Mutating a nanobody against a Parasutterella phage tail assembly protein

The target was a phage tail assembly protein from Parasutterella, or possibly one domain of it: MQLTVPVKFGEEEITELKFKKPSGRQIRETGFPFSLEAEGAMAMKAALCMKYISMCASIPMSVVEKLDPVDLVAASGEVCSFFGTREQDSSSTARSNS

The starting binder was a 118-residue nanobody: QVQLQESGGGLVQAGGSLRLSCAASGTLSSETLPGWYRQAPGKERELVAGIISDDTPAYADSVKSRFTISRDNAKNTVYLQMNSLKPEDTAVYYCAAIDLGRGPREYWGQGTQVTVSS

A model of the two together, with the target as the first chain:
């Protein structure tokens, strides 16, 4: 995922996030990053999504907290897409994740 | 319970070298982000070096090319090689580890004093 606003960590400028699937242990320790709403919609939980962004992109929480709000929402969508169902085709977040 | 312990600090003359080590007691997951931070008297704690993402090292500008972060996963140990030390490098150096397998959890050492004399 390319960032619209790069974030610094030391002299390193982070311009993209590369997500990997969370492990069963990470899910057990953290809980699901959403609640299920009416008609199978997911309501993202910002605090939990930020933990998953840190774990799945291998970056400190201090970096996640500096993300532009637009990038934070996009990254939250990326991590929540790991939990999506194949029967839900109304979300665009699954298009960017193989 | 995880505890981090720094070692290798001390007094050194300017231009000299030190190697700091950080050993973890207890079990960290295989997905851990190590870092070194420092705090000089009357100053804020600052990042010195950290490892993020695909083992990408990140350094503060003030230590670039002089300091090297490395780790030995078999020994569960993180190192900071400090070369060409300057009096302005005088600080308490703290080891940090972010355990990403535990949702994520941040661990800090007690700190080790590094003093660089002219």

The site combined the target's strands and loop from Phe9 to Ile14, a helix and loop from Lys51 to Met61, and a polar stretch including Lys18, Lys20, Arg25, Gln26 and Glu29. The nanobody met it with all three complementarity-determining regions (CDRs) and some framework. Numbering is sequential along each chain and follows no antibody scheme.

Nothing was measured in a laboratory: structures and outcomes alike were computed. A script chose mutations in the binder, and each variant was built on and compared with the best design so far, the incumbent.

With p.Glu31Asp/p.Leu33Ile, the binder was predicted to rank far below the starting design. In CDR1, Glu31 had formed a salt bridge with target Lys20 and a hydrogen bond to Gln26, while Leu33 lay against target Ser58, Ile59 and Pro60. The variant could not be placed reliably. Both mutations look conservative, but aspartate has less reach and isoleucine branches nearer the backbone, and either might have spoiled the fit.

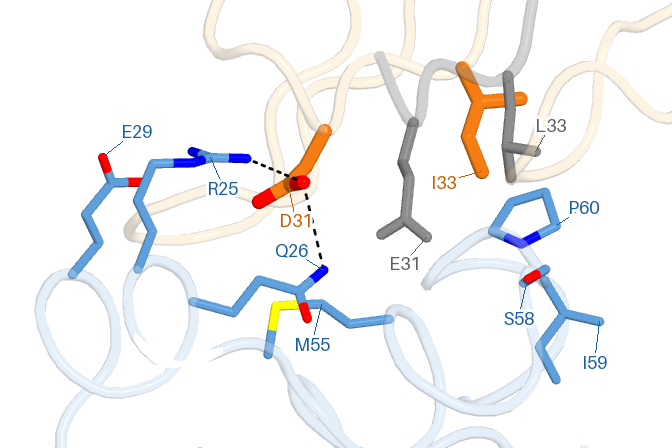
Binder p.Glu31Asp/p.Leu33Ile, with old side chains in gray, new ones in orange, and target residues including Gln26, Ser58, Ile59 and Pro60 in blue. The close-ups each come from a single predicted structure, whose polar contacts are dashed; a bond that most other predictions lack is treated as absent in the text.

For the binder in the complex, p.Leu33Asn/p.Leu100Ile was modelled as a strongly affinity-reducing change. Leu100 in CDR3 had rested on target Met55 and Ser58, with a backbone hydrogen bond to Gln26. No dependable arrangement emerged, though putting polar asparagine against target Ile59 and Pro60 plausibly contributed.

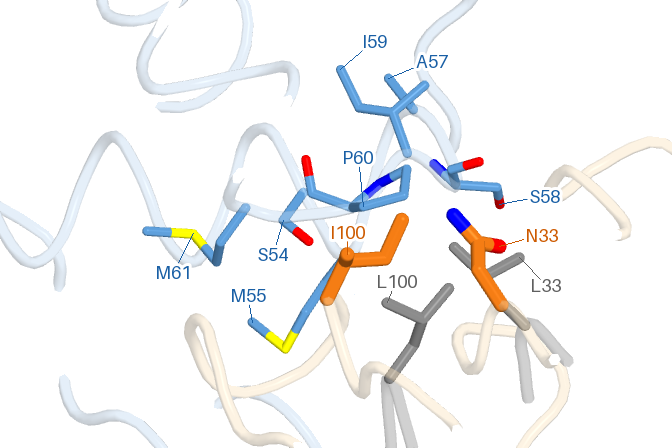
Binder p.Leu33Asn/p.Leu100Ile laid onto the earlier pose, near target Met55, Ser58, Ile59 and Pro60.

The pair p.Ser53Ile/p.Pro104Leu left predicted affinity about as it was. In CDR2, Ile53 kept serine's backbone-to-backbone hydrogen bond with target Ser58 and added contact with Ile14 and Ile59. In CDR3, Leu104 retained proline's target partners, Lys51, Met55 and Met61, and added Ser54. The extra packing brought no evident gain, and neither mutation was kept.

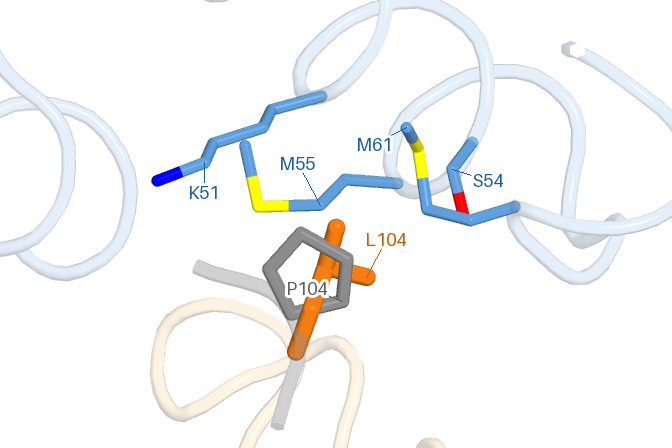
Binder p.Pro104Leu beside target Lys51, Ser54, Met55 and Met61.

In the computed complex, p.Ser53Asn/p.Gly103Ala bound far less favorably than the incumbent. Binder Ser53 had bonded to target Ser58, whereas binder Gly103 only grazed target Thr30, Lys51 and Met55. Glycine may have allowed a loop shape that alanine disfavors, but without a trustworthy pose the cause stayed open.

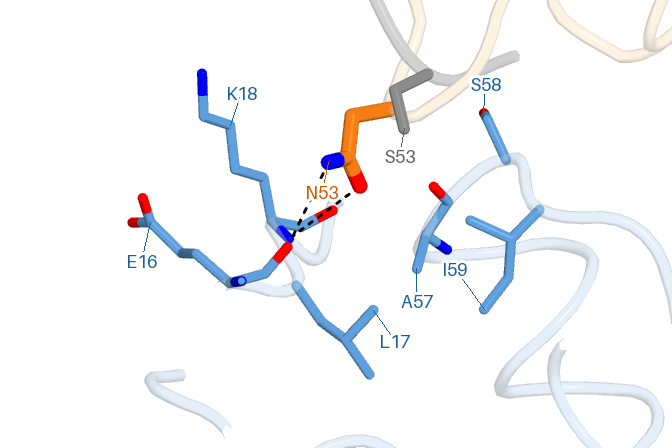
Binder p.Ser53Asn near target Glu16, Lys18, Ser58 and Ile59.

Summed up briefly, the prediction for p.Pro57Asp/p.Tyr59Asn was much worse. In CDR2, Pro57 had brushed target Glu12, and Tyr59 had shared a backbone hydrogen bond with target Glu11. The variant's placement was uncertain. Trading rigid proline for an acid near two glutamates could have hurt, as could losing the tyrosine ring.

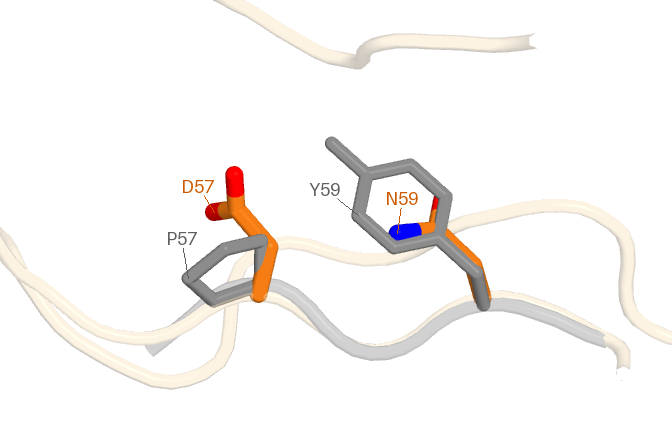
Binder p.Pro57Asp/p.Tyr59Asn laid onto the earlier pose, with no target residue close enough to draw.

With p.Glu31Asn/p.Pro104Gly, the binder's expected rank fell below the incumbent's. Asn31 lost the salt bridge to target Lys20 and only skimmed Gln26. Gly104 exchanged proline's packing for faint contact with target Ser54 and Met55, and binder Thr56 left target Glu12. Losing both a charge and a nonpolar surface probably thinned the interface.

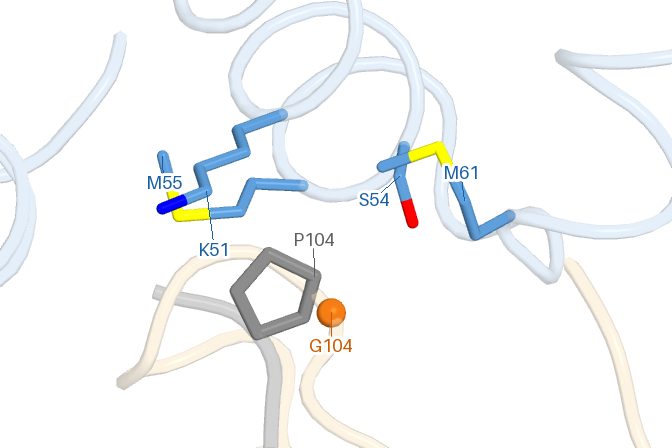
Binder p.Pro104Gly beside target Lys51, Ser54, Met55 and Met61.

In complex with the target, p.Gly50Ser/p.Ser53Ala was predicted to be sharply affinity-reducing. Binder Gly50 had lightly touched target Phe9, and the variant found no convincing pose. Alanine can still make the backbone bond to target Ser58, so crowding at binder position 50 was a reasonable but untested explanation.

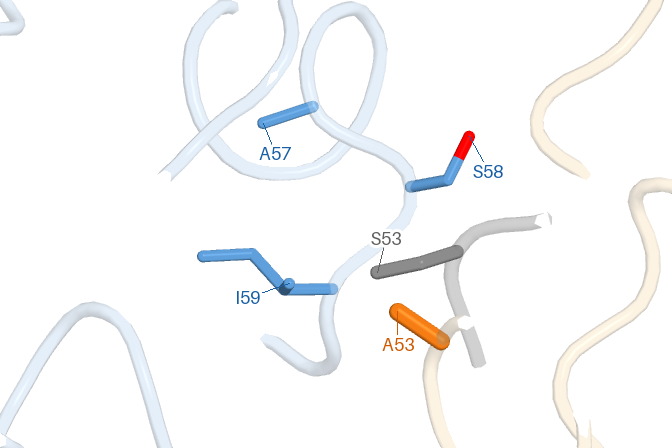
Binder p.Ser53Ala near target Ala57, Ser58 and Ile59.

The pair p.Ser53Arg/p.Arg102Asn improved predicted affinity. Arg53 kept the backbone bond with target Ser58, leaned on Ile59 and formed a salt bridge with Glu12. Binder position 102 stayed peripheral, grazing target Glu29 before and both Arg25 and Glu29 afterward. A long, positive side chain reaching an acidic patch seemed the likelier cause, though it was not tested alone. Both mutations entered the new incumbent.

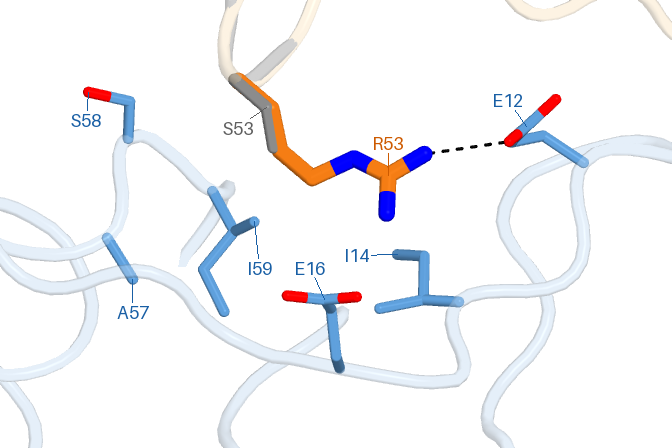
Binder p.Ser53Arg among target Glu12, Ile14, Glu16, Ser58 and Ile59.

In the modelled complex, p.Ser30Glu/p.Pro104Leu bound about as favorably as the incumbent. Binder position 30 made no lasting target contact with either side chain. Leu104 again added target Ser54 to proline's contacts without apparent benefit, and the incumbent stood.

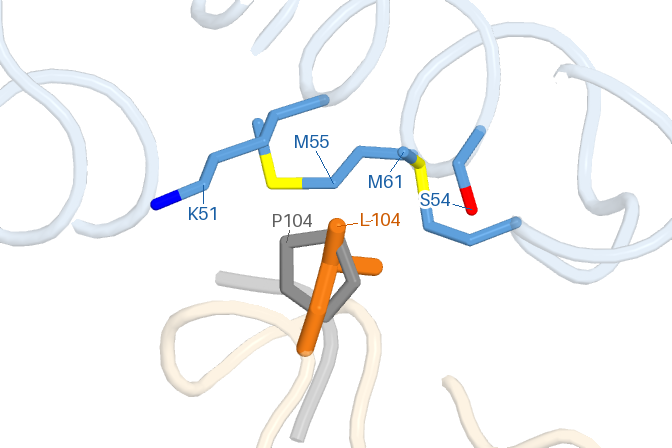
Binder p.Pro104Leu with target Lys51, Ser54, Met55 and Met61.

In short, p.Leu33Ile/p.Arg53Ser was predicted to be far worse. No reliable complex emerged. Reverting Arg53 removed the charge that paired with target Glu12, but the starting design had docked with serine there. Suspicion therefore fell more on Ile33, whose shape may not have matched target Ser58, Ile59 and Pro60.

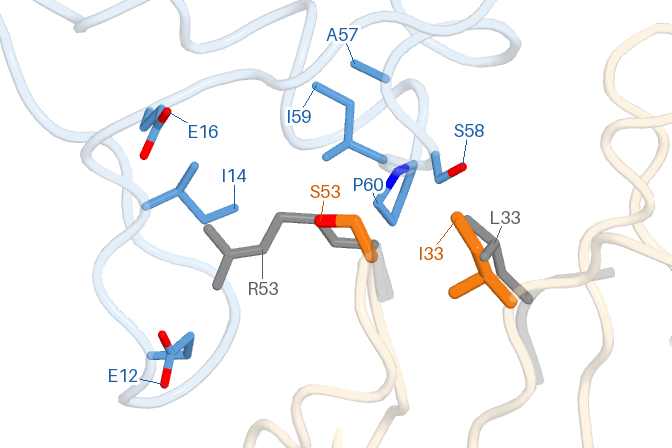
Binder p.Leu33Ile/p.Arg53Ser near target Glu12, Ile14, Ser58, Ile59 and Pro60.

With p.Glu31Leu/p.Ile52Leu, the binder was computed to rank far below the incumbent. Ile52 in CDR2 had nestled among target Phe9, Ile14 and Pro60, and binder Glu31 had engaged target Lys20 and Gln26. The new contacts could not be established. Leucine cannot make glutamate's polar bonds, and its branching may have suited the hydrophobic cluster less well than isoleucine's.

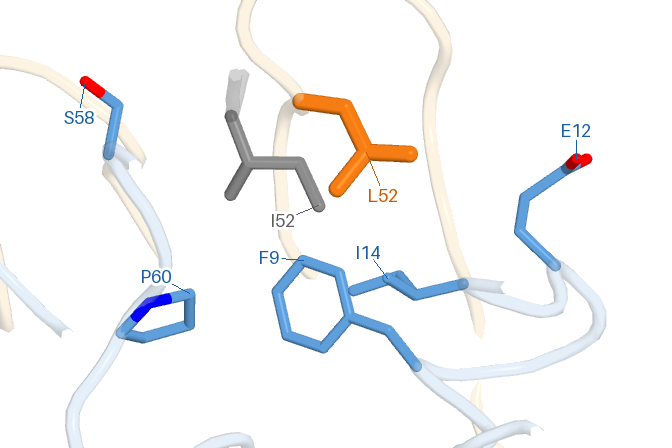
Binder p.Ile52Leu near target Phe9, Ile14 and Pro60.

For the bound nanobody, p.Leu33Pro/p.Asp54Gly was modelled as heavily affinity-reducing. Pro33 lost leucine's hold on the target, while Gly54, replacing an aspartate with no steady partner, merely brushed target Ser58. The pose shifted: binder Tyr59 and Leu100 lost their backbone bonds, and binder Ile98 left target Pro60. Binder Glu31 gained a hydrogen bond to target Ser23 and packing on Gln26, but binder Asp99 approached the like-charged target Glu29. This was consistent with Leu33 helping to seat the whole nanobody.

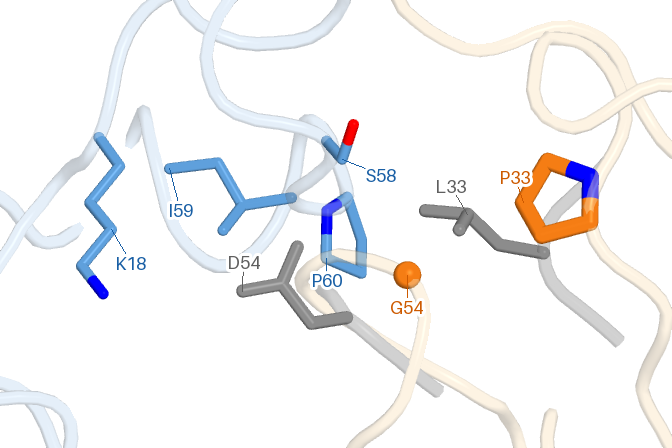
Binder p.Leu33Pro/p.Asp54Gly near target Lys18, Ser58, Ile59 and Pro60.

The pair p.Ile52Ser/p.Arg53Leu greatly weakened predicted affinity. There was no credible pose to inspect. Small, polar serine was unlikely to replace isoleucine against target Phe9, Ile14 and Pro60, and leucine could not preserve the salt bridge to target Glu12.

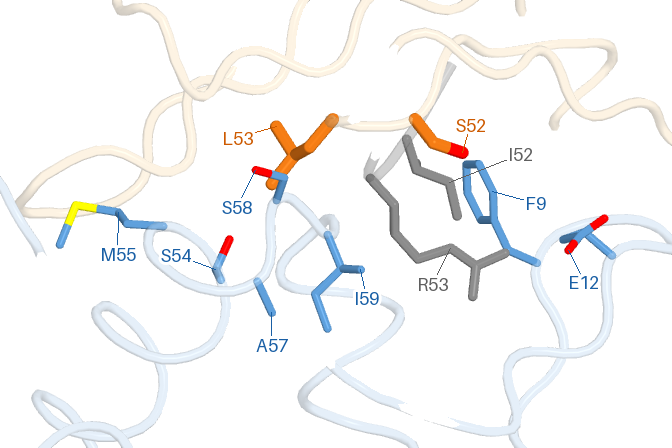
Binder p.Ile52Ser/p.Arg53Leu laid onto the earlier pose, near target Phe9, Glu12, Ser58 and Ile59.

In the computed complex, p.Ser30Glu/p.Asp54Phe bound more favorably than the incumbent. Where Asp54 had lacked a steady partner, Phe54 lay against target Lys18, Lys20, Ala57 and Ser58, with a backbone hydrogen bond to Ser58. Lysine's long hydrocarbon stem can support an aromatic ring, so a basic patch need not call for an acid. Binder position 30 still made no lasting contact, suggesting that Phe54 mattered more. Both mutations were carried forward.

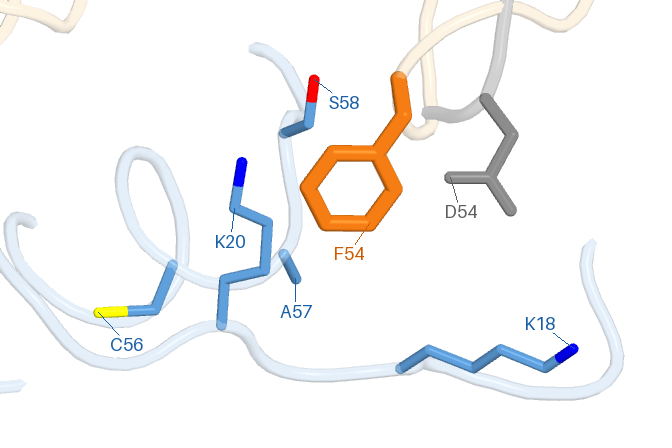
Binder p.Asp54Phe among target Lys18, Lys20, Ala57 and Ser58.

In a word, the prediction for p.Asn102Gly/p.Pro104Leu was better. In this incumbent, Asn102 had hydrogen-bonded to target Arg25. Gly102 only grazed target Arg25 and Glu29, but binder Gly101 gained a backbone bond to that arginine. Leu104 extended proline's contacts with target Lys51 and Met55 to Ser54 and Met61. Since Leu104 had appeared in two neutral variants, its benefit, if any, may have depended on a more flexible loop or on earlier changes. This variant became the incumbent.

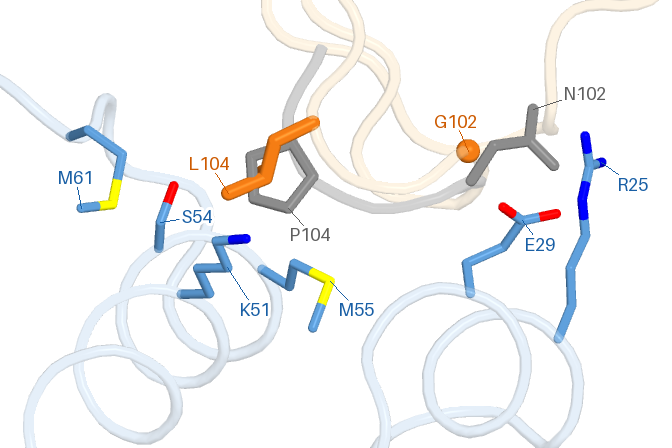
Binder p.Asn102Gly/p.Pro104Leu near target Arg25, Glu29, Lys51, Ser54, Met55 and Met61.

With p.Arg53Ser/p.Phe54Ala, the binder was expected to rank far below the incumbent. Ser53 kept the backbone bond with target Ser58 but lost arginine's salt bridge to Glu12, packing on Ile14 and hydrogen bond to the Glu16 backbone. Ala54 scarcely reached target Ser58. Binder Glu31 and Ala58 also lost their respective contacts with target Gln26 and Glu12. Backbone pairing apparently could not substitute for the two large side chains.

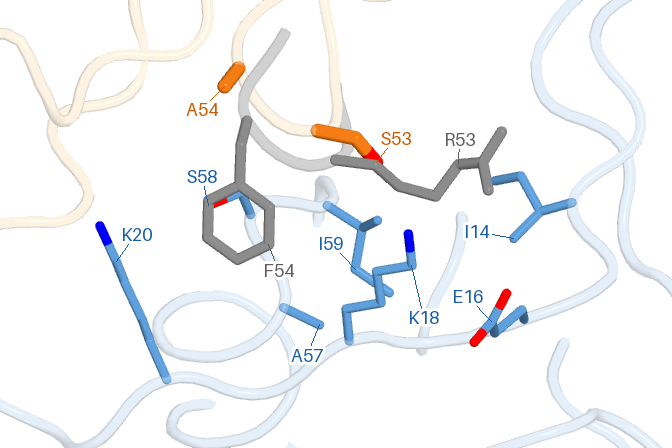
Binder p.Arg53Ser/p.Phe54Ala near target Ile14, Glu16, Lys18, Lys20 and Ser58.

Within the complex, p.Ile52Ser/p.Arg105His was predicted to be severely affinity-reducing. Arg105 in CDR3 had formed a salt bridge with target Glu29, which shorter, mostly uncharged histidine would struggle to keep. Serine again removed the hydrophobic bulk facing target Phe9, Ile14 and Pro60. The variant's position was unresolved, and the two effects could not be separated.

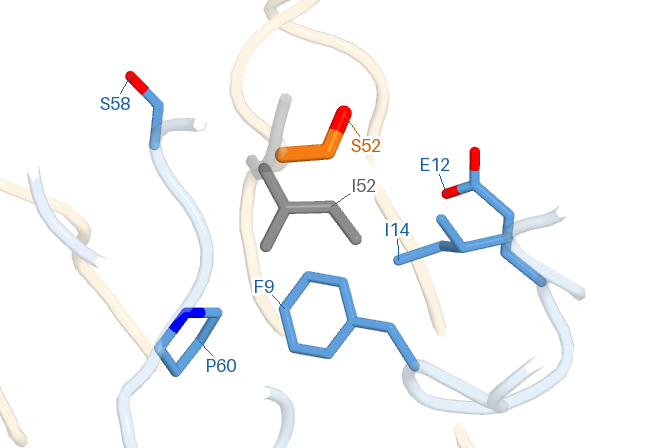
Binder p.Ile52Ser near target Phe9, Ile14 and Pro60.

The pair p.Thr56Leu/p.Tyr59Met weakened predicted affinity by a wide margin. Met59 kept the backbone bond with target Glu11, but Leu56 lost threonine's contact with target Glu12, and binder Arg53 lost its salt bridge to the same glutamate. Thr56 may have helped hold that pairing in place, although a role for the tyrosine ring was not excluded.

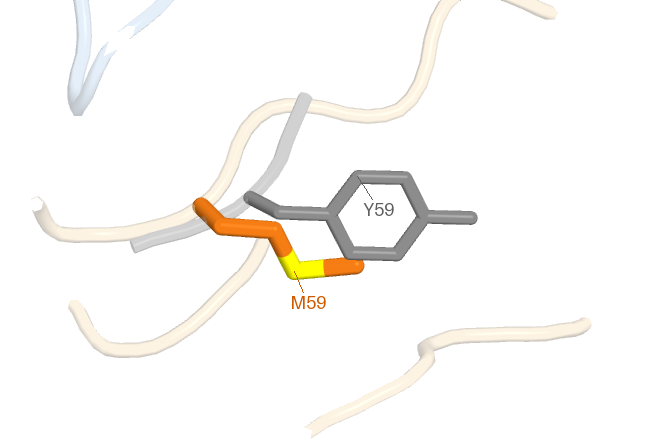
Binder p.Tyr59Met, with no target residue close enough to draw.

The best design overall carried p.Ser30Glu/p.Ser53Arg/p.Asp54Phe/p.Arg102Gly/p.Pro104Leu relative to the start. It was predicted to rank far above the starting nanobody, with a confidently modelled interface.

Its sequence was: QVQLQESGGGLVQAGGSLRLSCAASGTLSEETLPGWYRQAPGKERELVAGIIRFDTPAYADSVKSRFTISRDNAKNTVYLQMNSLKPEDTAVYYCAAIDLGGGLREYWGQGTQVTVSS

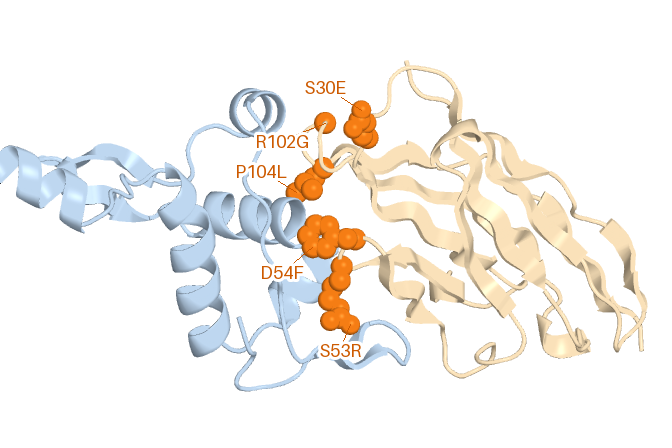
The whole final complex, with the target in pale blue, the binder in pale orange and side chains that differ from the start as orange spheres.

Because mutations came in pairs, preferences at single positions remained inferences. The predictions favored a closely fitted hydrophobic center, with binder Leu33 on target Ser58, Ile59 and Pro60, and binder Ile52 among target Phe9, Ile14 and Pro60. Beside it, they favored a long, positive Arg53 reaching target Glu12, a small Thr56 against that glutamate, and an aromatic Phe54 across target Lys18 and Lys20. Backbone bonds from binder positions 53 and 59 to target Ser58 and Glu11 ran alongside these contacts.

At the edges, the favored binder offered polar Glu31 to target Gln26 and positive Arg105 to target Glu29. Its nonpolar Leu100 and Leu104 covered target Met55, with a glycine-rich turn between them reaching target Arg25. Proline also served at binder position 104, whereas the variant with glycine there fared worse.

The predictions argued against shrinking binder positions 53 and 54 together, and suggested caution with binder Gly50, Pro57, Tyr59 and Gly103. Above all, they favored leaving binder Leu33 and Ile52 alone: every variant that altered either was predicted to be far worse, even when the exchange there was only between leucine and isoleucine.